# Interface edits in a nanobody designed against OSCT_0607

## The starting design

The starting design is a nanobody (VHH) modelled against the UPF0102 protein OSCT_0607 from Chloroflexota. All structures and outcomes described here are model predictions, and none has been tested by experiment.

Target sequence: MPSPRRSLGDFGEAAAHAYLLRQGYRILARNWRCSRGELDLVAQDGDQIVFVEVRTRRSSGPISPEESITPTKRQRLLRLAMIYLDQSDLPSTSACRIDLIAVEVDRQGRVARLDHLISAVEEE

Starting nanobody: QVQLQESGGGLVQPGGSLRLSCAASGFTSNTLLMGWVRQAPGEGREWVSAIVVLGHTPYYADSVKGRFTIARDNVKNTLYLLMDSLKSDDTAVYYCARLNINPRPPFTLNFYWGQGTQVTVSS

Predicted starting complex, target first:
Amino acid sequence: MPSPRRSLGDFGEAAAHAYLLRQGYRILARNWRCSRGELDLVAQDGDQIVFVEVRTRRSSGPISPEESITPTKRQRLLRLAMIYLDQSDLPSTSACRIDLIAVEVDRQGRVARLDHLISAVEEE
Amino acid sequence: QVQLQESGGGLVQPGGSLRLSCAASGFTSNTLLMGWVRQAPGEGREWVSAIVVLGHTPYYADSVKGRFTIARDNVKNTLYLLMDSLKSDDTAVYYCARLNINPRPPFTLNFYWGQGTQVTVSS
Repeated sequence: MPSPRRSLGDFGEAAAHAYLLRQGYRILARNWRCSRGELDLVAQDGDQIVFVEVRTRRSSGPISPEESITPTKRQRLLRLAMIYLDQSDLPSTSACRIDLIAVEVDRQGRVARLDHLISAVEEE
Repeated sequence: QVQLQESGGGLVQPGGSLRLSCAASGFTSNTLLMGWVRQAPGEGREWVSAIVVLGHTPYYADSVKGRFTIARDNVKNTLYLLMDSLKSDDTAVYYCARLNINPRPPFTLNFYWGQGTQVTVSS
């Protein structure tokens, strides 16, 4: 069941969406769902399909983006990426990667920073 | 200097409607998002709605989907929030917000919001 009151997470995704467009990506899908889970954003960087995991955190100190993706989450993201490619009639040989965008929100609820970690999941 | 001026708040009965306006001044070419944040007494600030400026994609908090509509007038540089079917839980100060990105490394973010406008839904 999606979280109906996750306004902080929703605006983290909006910030990531806006950032990617500003960087020249095309947005192919947002909140894409299948029976196995959900992908936050799917984008295109030139010829490459980019699956973007968005993590929103309150700032309580430096938090590494790698600390936000567990091995279990990495495997789930890889599986969802393959399902997306299959269902979108894209070749299984399509160039793709998985990125992380970490959005930090300060104690006043402001977006304090946005970090884009390209290829944050190395087993692509 | 970036300035955001909200207007359109007021007292309304449950089920009523209001339109909030936000006149934005200053340069906006580096704006990622514009949106609305609200704060009820004794509570933290809660994002209500935002619009991705490039491409005009709206986002809504689940609590307001289907009742609120965000719109932007690029000619007037004005952001609107159309609020229908208002409930007592919507009582808050509503702030217009803007998130900018510095286009040069290190690509820092700047967040702006205005003085706020009071919305009161009496029940």

Residues are numbered sequentially along each chain, not by an antibody scheme. The nanobody lies along a target helix that includes D10 to R22. In CDR1, S29 and N30 hydrogen-bond to target R22, while L32 and L33 together cover target A14, A15 and A18. CDR2 meets target H17, L21 and R30, and framework W47 rests against target F11. CDR3 reaches Y19 on the target helix and a separate target segment containing R110, V111 and R113.

Each variant is compared with its parent, the best design at that point.

## The helix face and its flanks

The variant combining V52H and L109F is predicted to bind much more weakly than the starting design. In the parent, CDR2 V52 fits against target H17 and A18, and CDR3 L109 lies on target V111 and R113. The variant has no reliable modelled pose. Both edits introduce rings that may crowd these sites, but their effects cannot be separated.

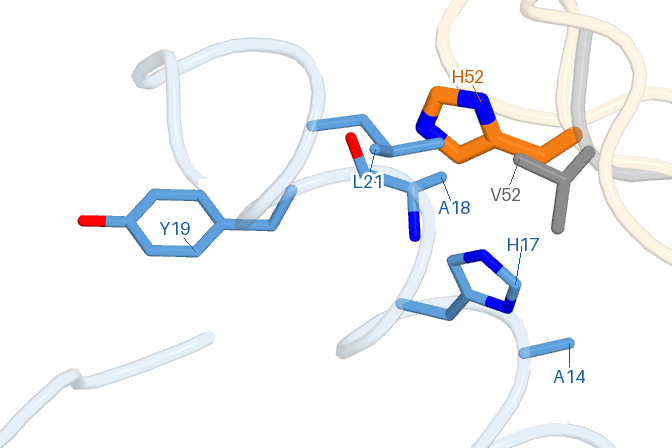
V52H is laid onto the parent's pose near target A14, H17, A18 and L21, with the old side chain in gray, the new one in orange and target residues in blue. These views use one predicted model apiece and draw its polar contacts as dashes; the text follows the consensus of the predictions, so the two can differ.

Y59D alone also gives much weaker predicted binding. Binder Y59, in CDR2, spans target E13, A14, H17 and R30 and hydrogen-bonds to H17. With aspartate there, the nanobody cannot be placed with confidence. The short side chain probably gives up the ring's broad coverage while bringing negative charge close to target E13.

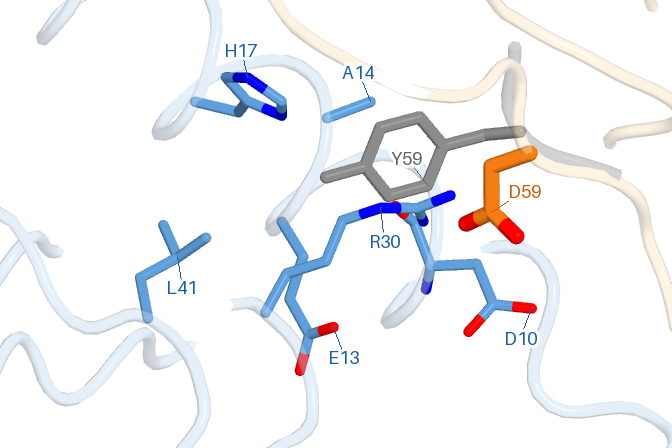
Y59D is overlaid on the parent's pose among target D10, E13, A14, H17 and R30.

With L32I and F107G, the nanobody is predicted to bind more tightly, and this variant becomes the parent. CDR1 I32 touches target A18 and R22 just as leucine does, and CDR3 position 107 has no persistent target contact before or after. The gains lie elsewhere: binder D62 forms a salt bridge with target R6, binder I101 reaches target R22, and binder W113 meets target G109. Glycine may let CDR3 settle differently, although neither edit can be credited alone.

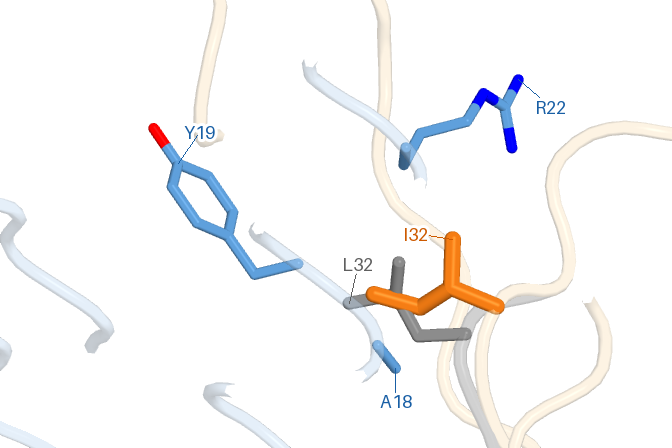
L32I is shown beside target A18, Y19 and R22.

## Around target L21 and R22

S29D leaves predicted binding about the same and is not carried forward. The CDR1 serine only grazes target R22 in the parent, whereas D29 makes a backbone hydrogen bond to it. No salt bridge appears, which may explain why the added charge brings no clear benefit.

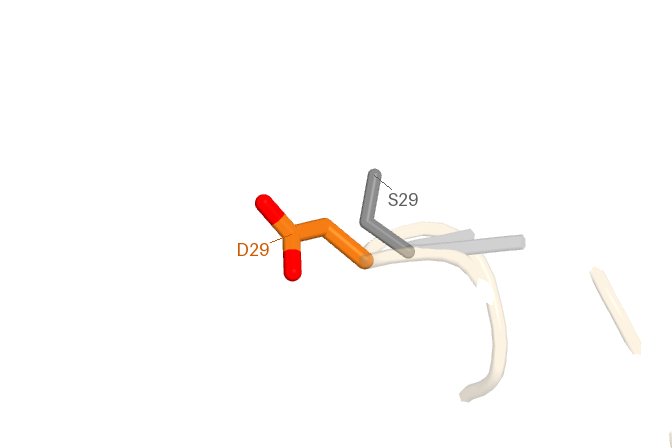
S29D is shown with no target residue close enough to be drawn.

L54D likewise makes little difference to predicted binding, so the parent stays. In CDR2, the aspartate keeps leucine's contact with target L21 and adds a salt bridge to target R22, which also gains a backbone hydrogen bond from binder T31. However, binder L33 loses target A15 and binder I101 loses target R22. The polar gains and packing losses plausibly cancel.

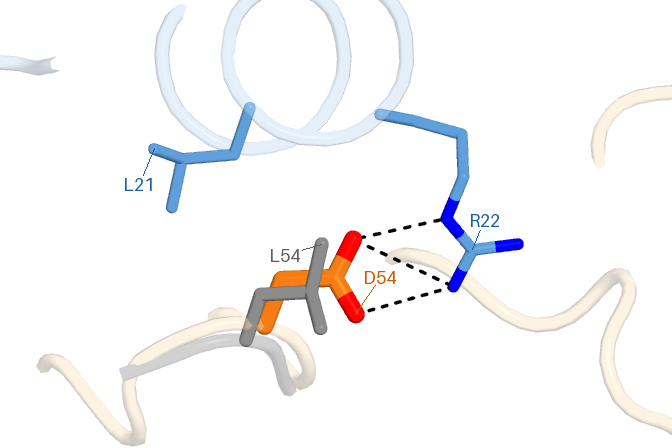
L54D is shown with target L21 and R22.

The pair I32Y and L54V is predicted to bind far more weakly. Binder Y32 still contacts target A18 and R22 and adds a hydrogen bond to the arginine, while binder V54 stays on target L21. Their neighbours rearrange: binder I101 moves from target R22 to A18, binder P103 meets R22, and binder L33 and W113 lose target A18 and G109, respectively. The bulky tyrosine may disturb the fit along the helix, though the shorter valine could also contribute.

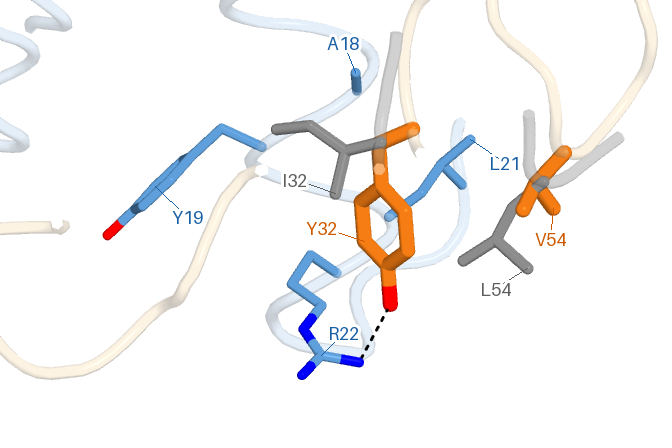
I32Y and L54V are shown along target A18, Y19, L21 and R22.

## The CDR3 contacts and the helix

Combining L99T with L109M greatly weakens predicted binding. Both CDR3 leucines touch target V111 in the parent, and L109 also reaches target L114. No dependable pose emerges for the variant. A smaller, polar threonine and a more flexible methionine may cover this hydrophobic patch less well.

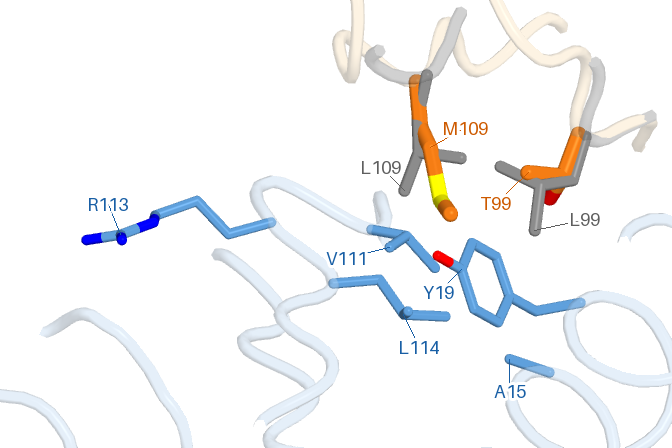
L99T and L109M are laid onto the parent's pose near target Y19, V111, R113 and L114.

The variant carrying Y59F and F111Y is also expected to bind much more weakly. The first edit removes the hydroxyl from the CDR2 tyrosine that hydrogen-bonds to target H17. The second adds a hydroxyl to the CDR3 ring lying against target R110. Loss of the hydrogen bond is a reasonable explanation, but the variant's pose is uncertain and neither edit is isolated.

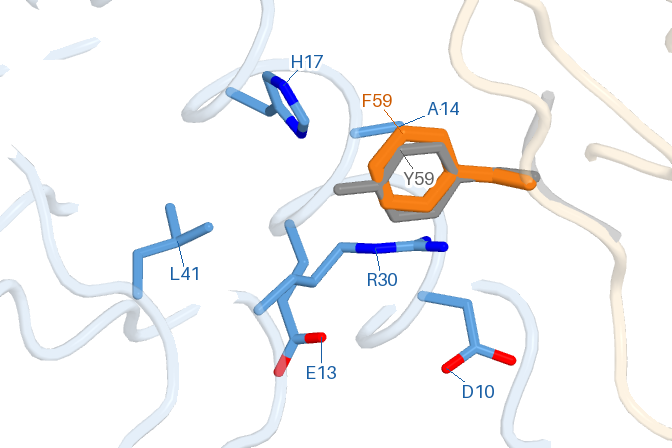
Y59F is shown among target E13, A14, H17 and R30.

T31V together with L109E is predicted to bind more weakly. CDR1 T31 only brushes target R22, and valine makes no lasting contact. Binder E109 exchanges leucine's packing against target V111 and L114 for a salt bridge with target R110. In the framework, R45 loses target Q108 and W47 loses a hydrogen bond to the backbone of target G109. The new charge pair apparently does not repay these losses.

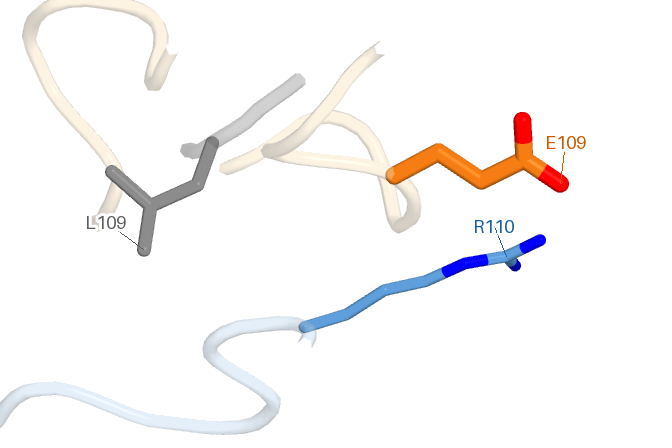
L109E is shown near target R110, with the parent laid onto the variant's pose.

## CDR1 and CDR2 along the helix

For N30P, predicted binding is essentially unchanged, and the parent is retained. CDR1 N30 hydrogen-bonds to target R22 through both backbone and side chain, whereas proline simply rests against it. Those bonds may contribute little, or the ring's packing may compensate for them.

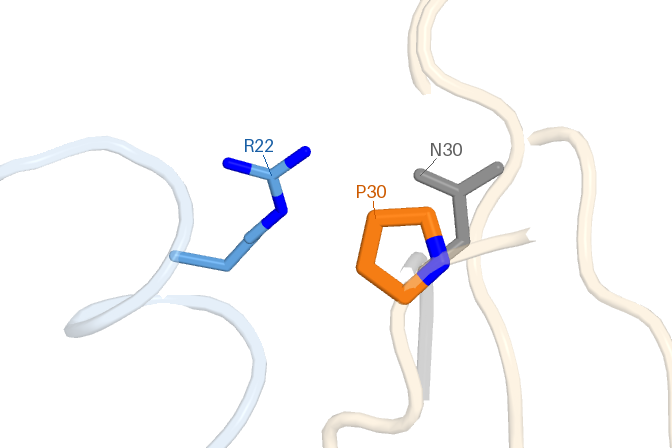
N30P is shown next to target R22.

Weaker binding is predicted for L54F with T57H. These CDR2 positions keep their partners, target L21 and H17 respectively, but binder L33 loses contact with target A15. The larger rings gain no new partner and may hold the nanobody slightly off the helix.

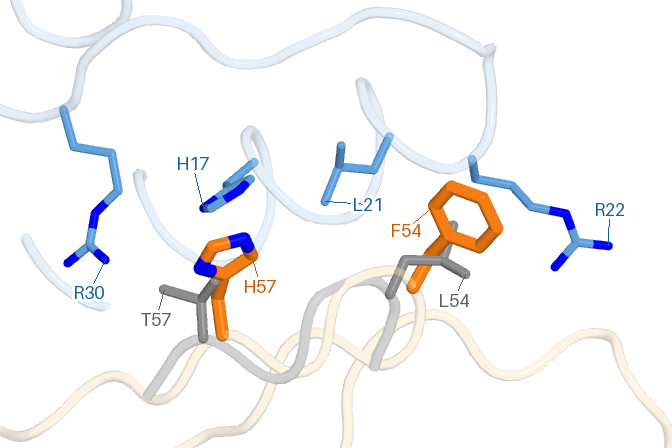
L54F and T57H are shown with target H17, L21, R22 and R30.

The G55D variant is predicted to bind more tightly and becomes the parent. CDR2 G55 has no consistent contact, whereas aspartate hydrogen-bonds to target H17 and lies against target L21. These additions appear to outweigh the loss of the salt bridge from binder D62 to target R6 and of the contact between binder W113 and target G109.

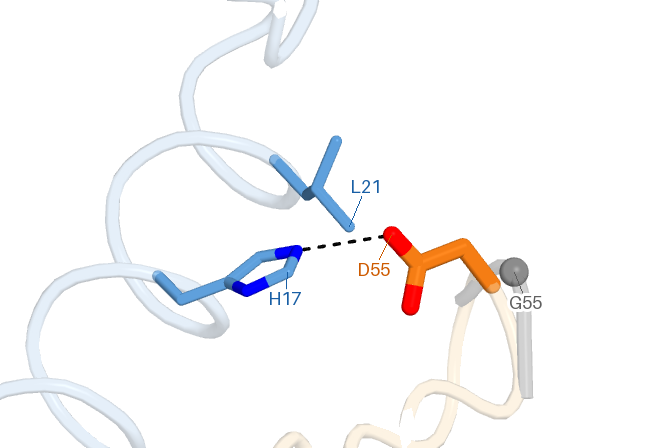
G55D is shown with target H17 and L21.

## The sites at target H17, A18 and R110

With I32V and D55N, the design is predicted to bind more weakly. Binder V32 still touches target A18 and R22, and binder N55 keeps both the hydrogen bond to target H17 and the contact with target L21. Binder D62 even regains its salt bridge to target R6, and binder F111 adds contacts with target F11 and V111. The contacts do not explain this result. The smaller side chain at binder position 32 or the lost charge at 55 could be responsible.

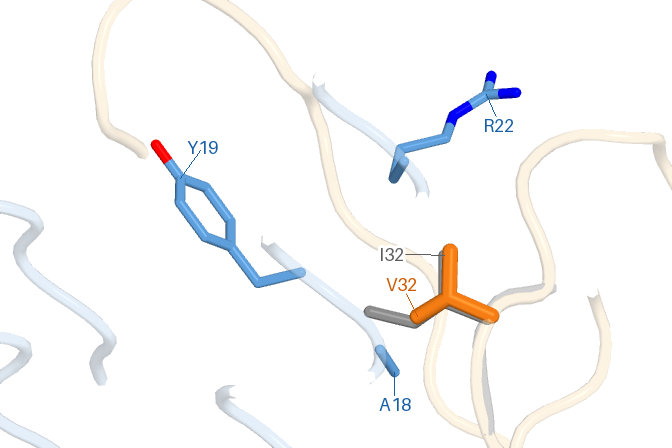
I32V is shown beside target A18, Y19 and R22.

D55L paired with T57W gives far weaker predicted binding. Leucine cannot reproduce the hydrogen bond from binder D55 to target H17, and tryptophan adds considerable bulk where binder T57 meets target H17 and R30. Either could disrupt the CDR2 fit, but there is no trustworthy pose to show how.

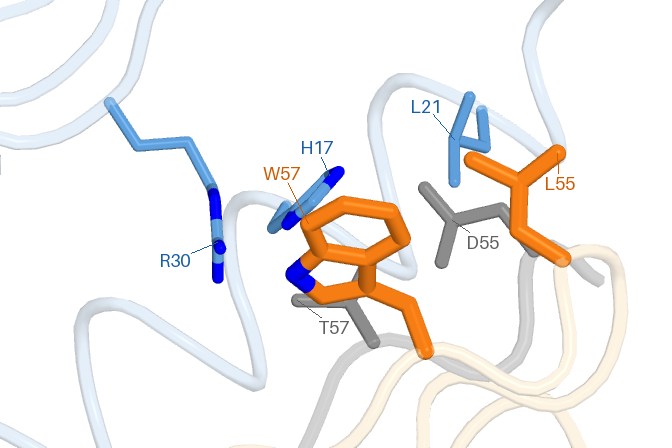
D55L and T57W are overlaid on the parent's pose near target H17, L21 and R30.

The combination of I32L and F111E is predicted to bind more tightly, and both edits are carried forward. Binder position 32 returns to leucine, still against target A18 and R22. In CDR3, E111 keeps phenylalanine's contact with target R110, adds a backbone hydrogen bond to it, and hydrogen-bonds to the backbone of target V111. Target F11 gains binder A50 and Y59 as neighbours while losing binder L33, and binder R45 comes close to the like charge of target R110. Glutamate's polar contacts with this arginine-bearing loop are a plausible source of the gain, although the edit is not tested alone.

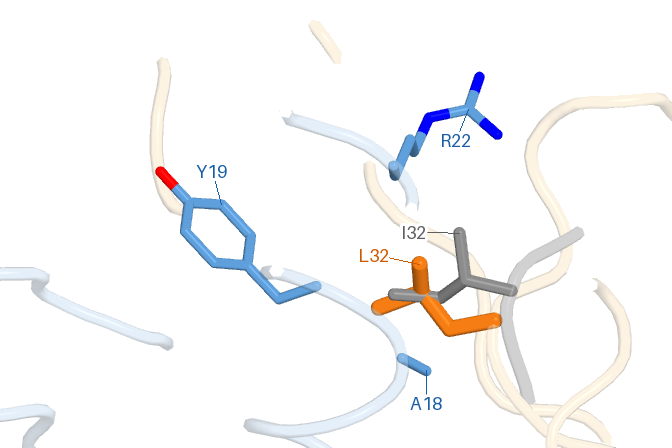
I32L is shown beside target A18, Y19 and R22.

On its own, D55L is predicted to make the nanobody bind much more weakly. The parent's aspartate engages target H17 and L21, while the leucine variant yields no reliable pose. This edit can therefore do substantial harm without T57W. Because glycine is tolerated here in earlier parents, the missing hydrogen bond is probably only part of the cost, and leucine's nonpolar bulk may also fit poorly.

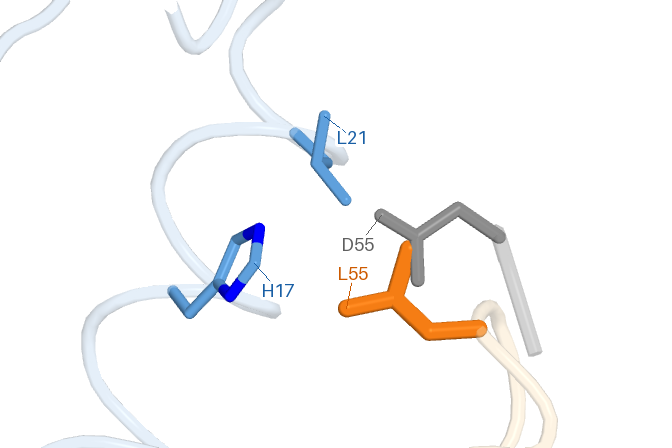
D55L is shown with target H17 and L21.

## The whole interface

The best design carries G55D, F107G and F111E and is predicted to bind much more tightly than the starting design.

Final nanobody: QVQLQESGGGLVQPGGSLRLSCAASGFTSNTLLMGWVRQAPGEGREWVSAIVVLDHTPYYADSVKGRFTIARDNVKNTLYLLMDSLKSDDTAVYYCARLNINPRPPGTLNEYWGQGTQVTVSS

Its interface is modelled with confidence. CDR1 and CDR2 cover the target helix, while CDR3 runs along a target strand. There, binder G107 and L109 form backbone-to-backbone hydrogen bonds with target L114 and A112, respectively, and the backbone of binder P106 bonds to target R113.

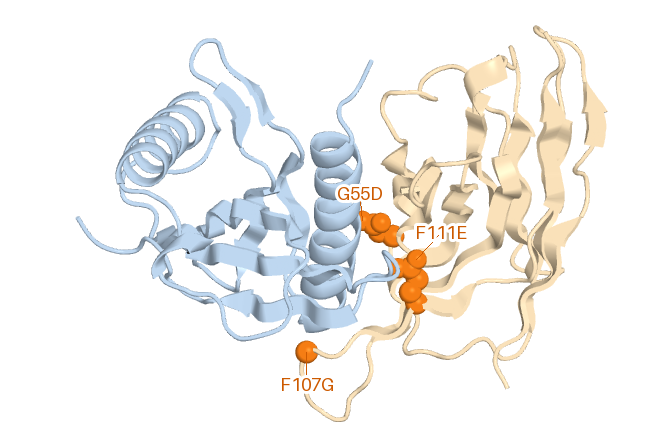
The final complex is shown with the target in pale blue, the nanobody in pale orange and the side chains that differ from the start as orange spheres.

## What the target asks of a binder

Over the alanine-rich face of the target helix, the predictions favor aliphatic side chains such as binder L32, L33 and V52, with framework W47 beside target F11. Around target H17, they favor tyrosine at binder position 59 and aspartate at 55, the preferences most directly supported by single edits. Along target R110 to L114, they favor a CDR3 with leucines at 99 and 109, glycine at 107 and glutamate at 111, although that evidence comes from paired edits.

Near target L21 and R22, the binder tolerates S29D, N30P and L54D without a predicted gain. The predictions disfavor aspartate at binder position 59 and leucine at 55. Less certainly, they disfavor bulky rings at binder positions 32, 52, 54 and 57, and replacement of the CDR3 leucines at 99 and 109. An added salt bridge or hydrogen bond does not ensure tighter predicted binding, particularly when hydrophobic packing is lost in exchange.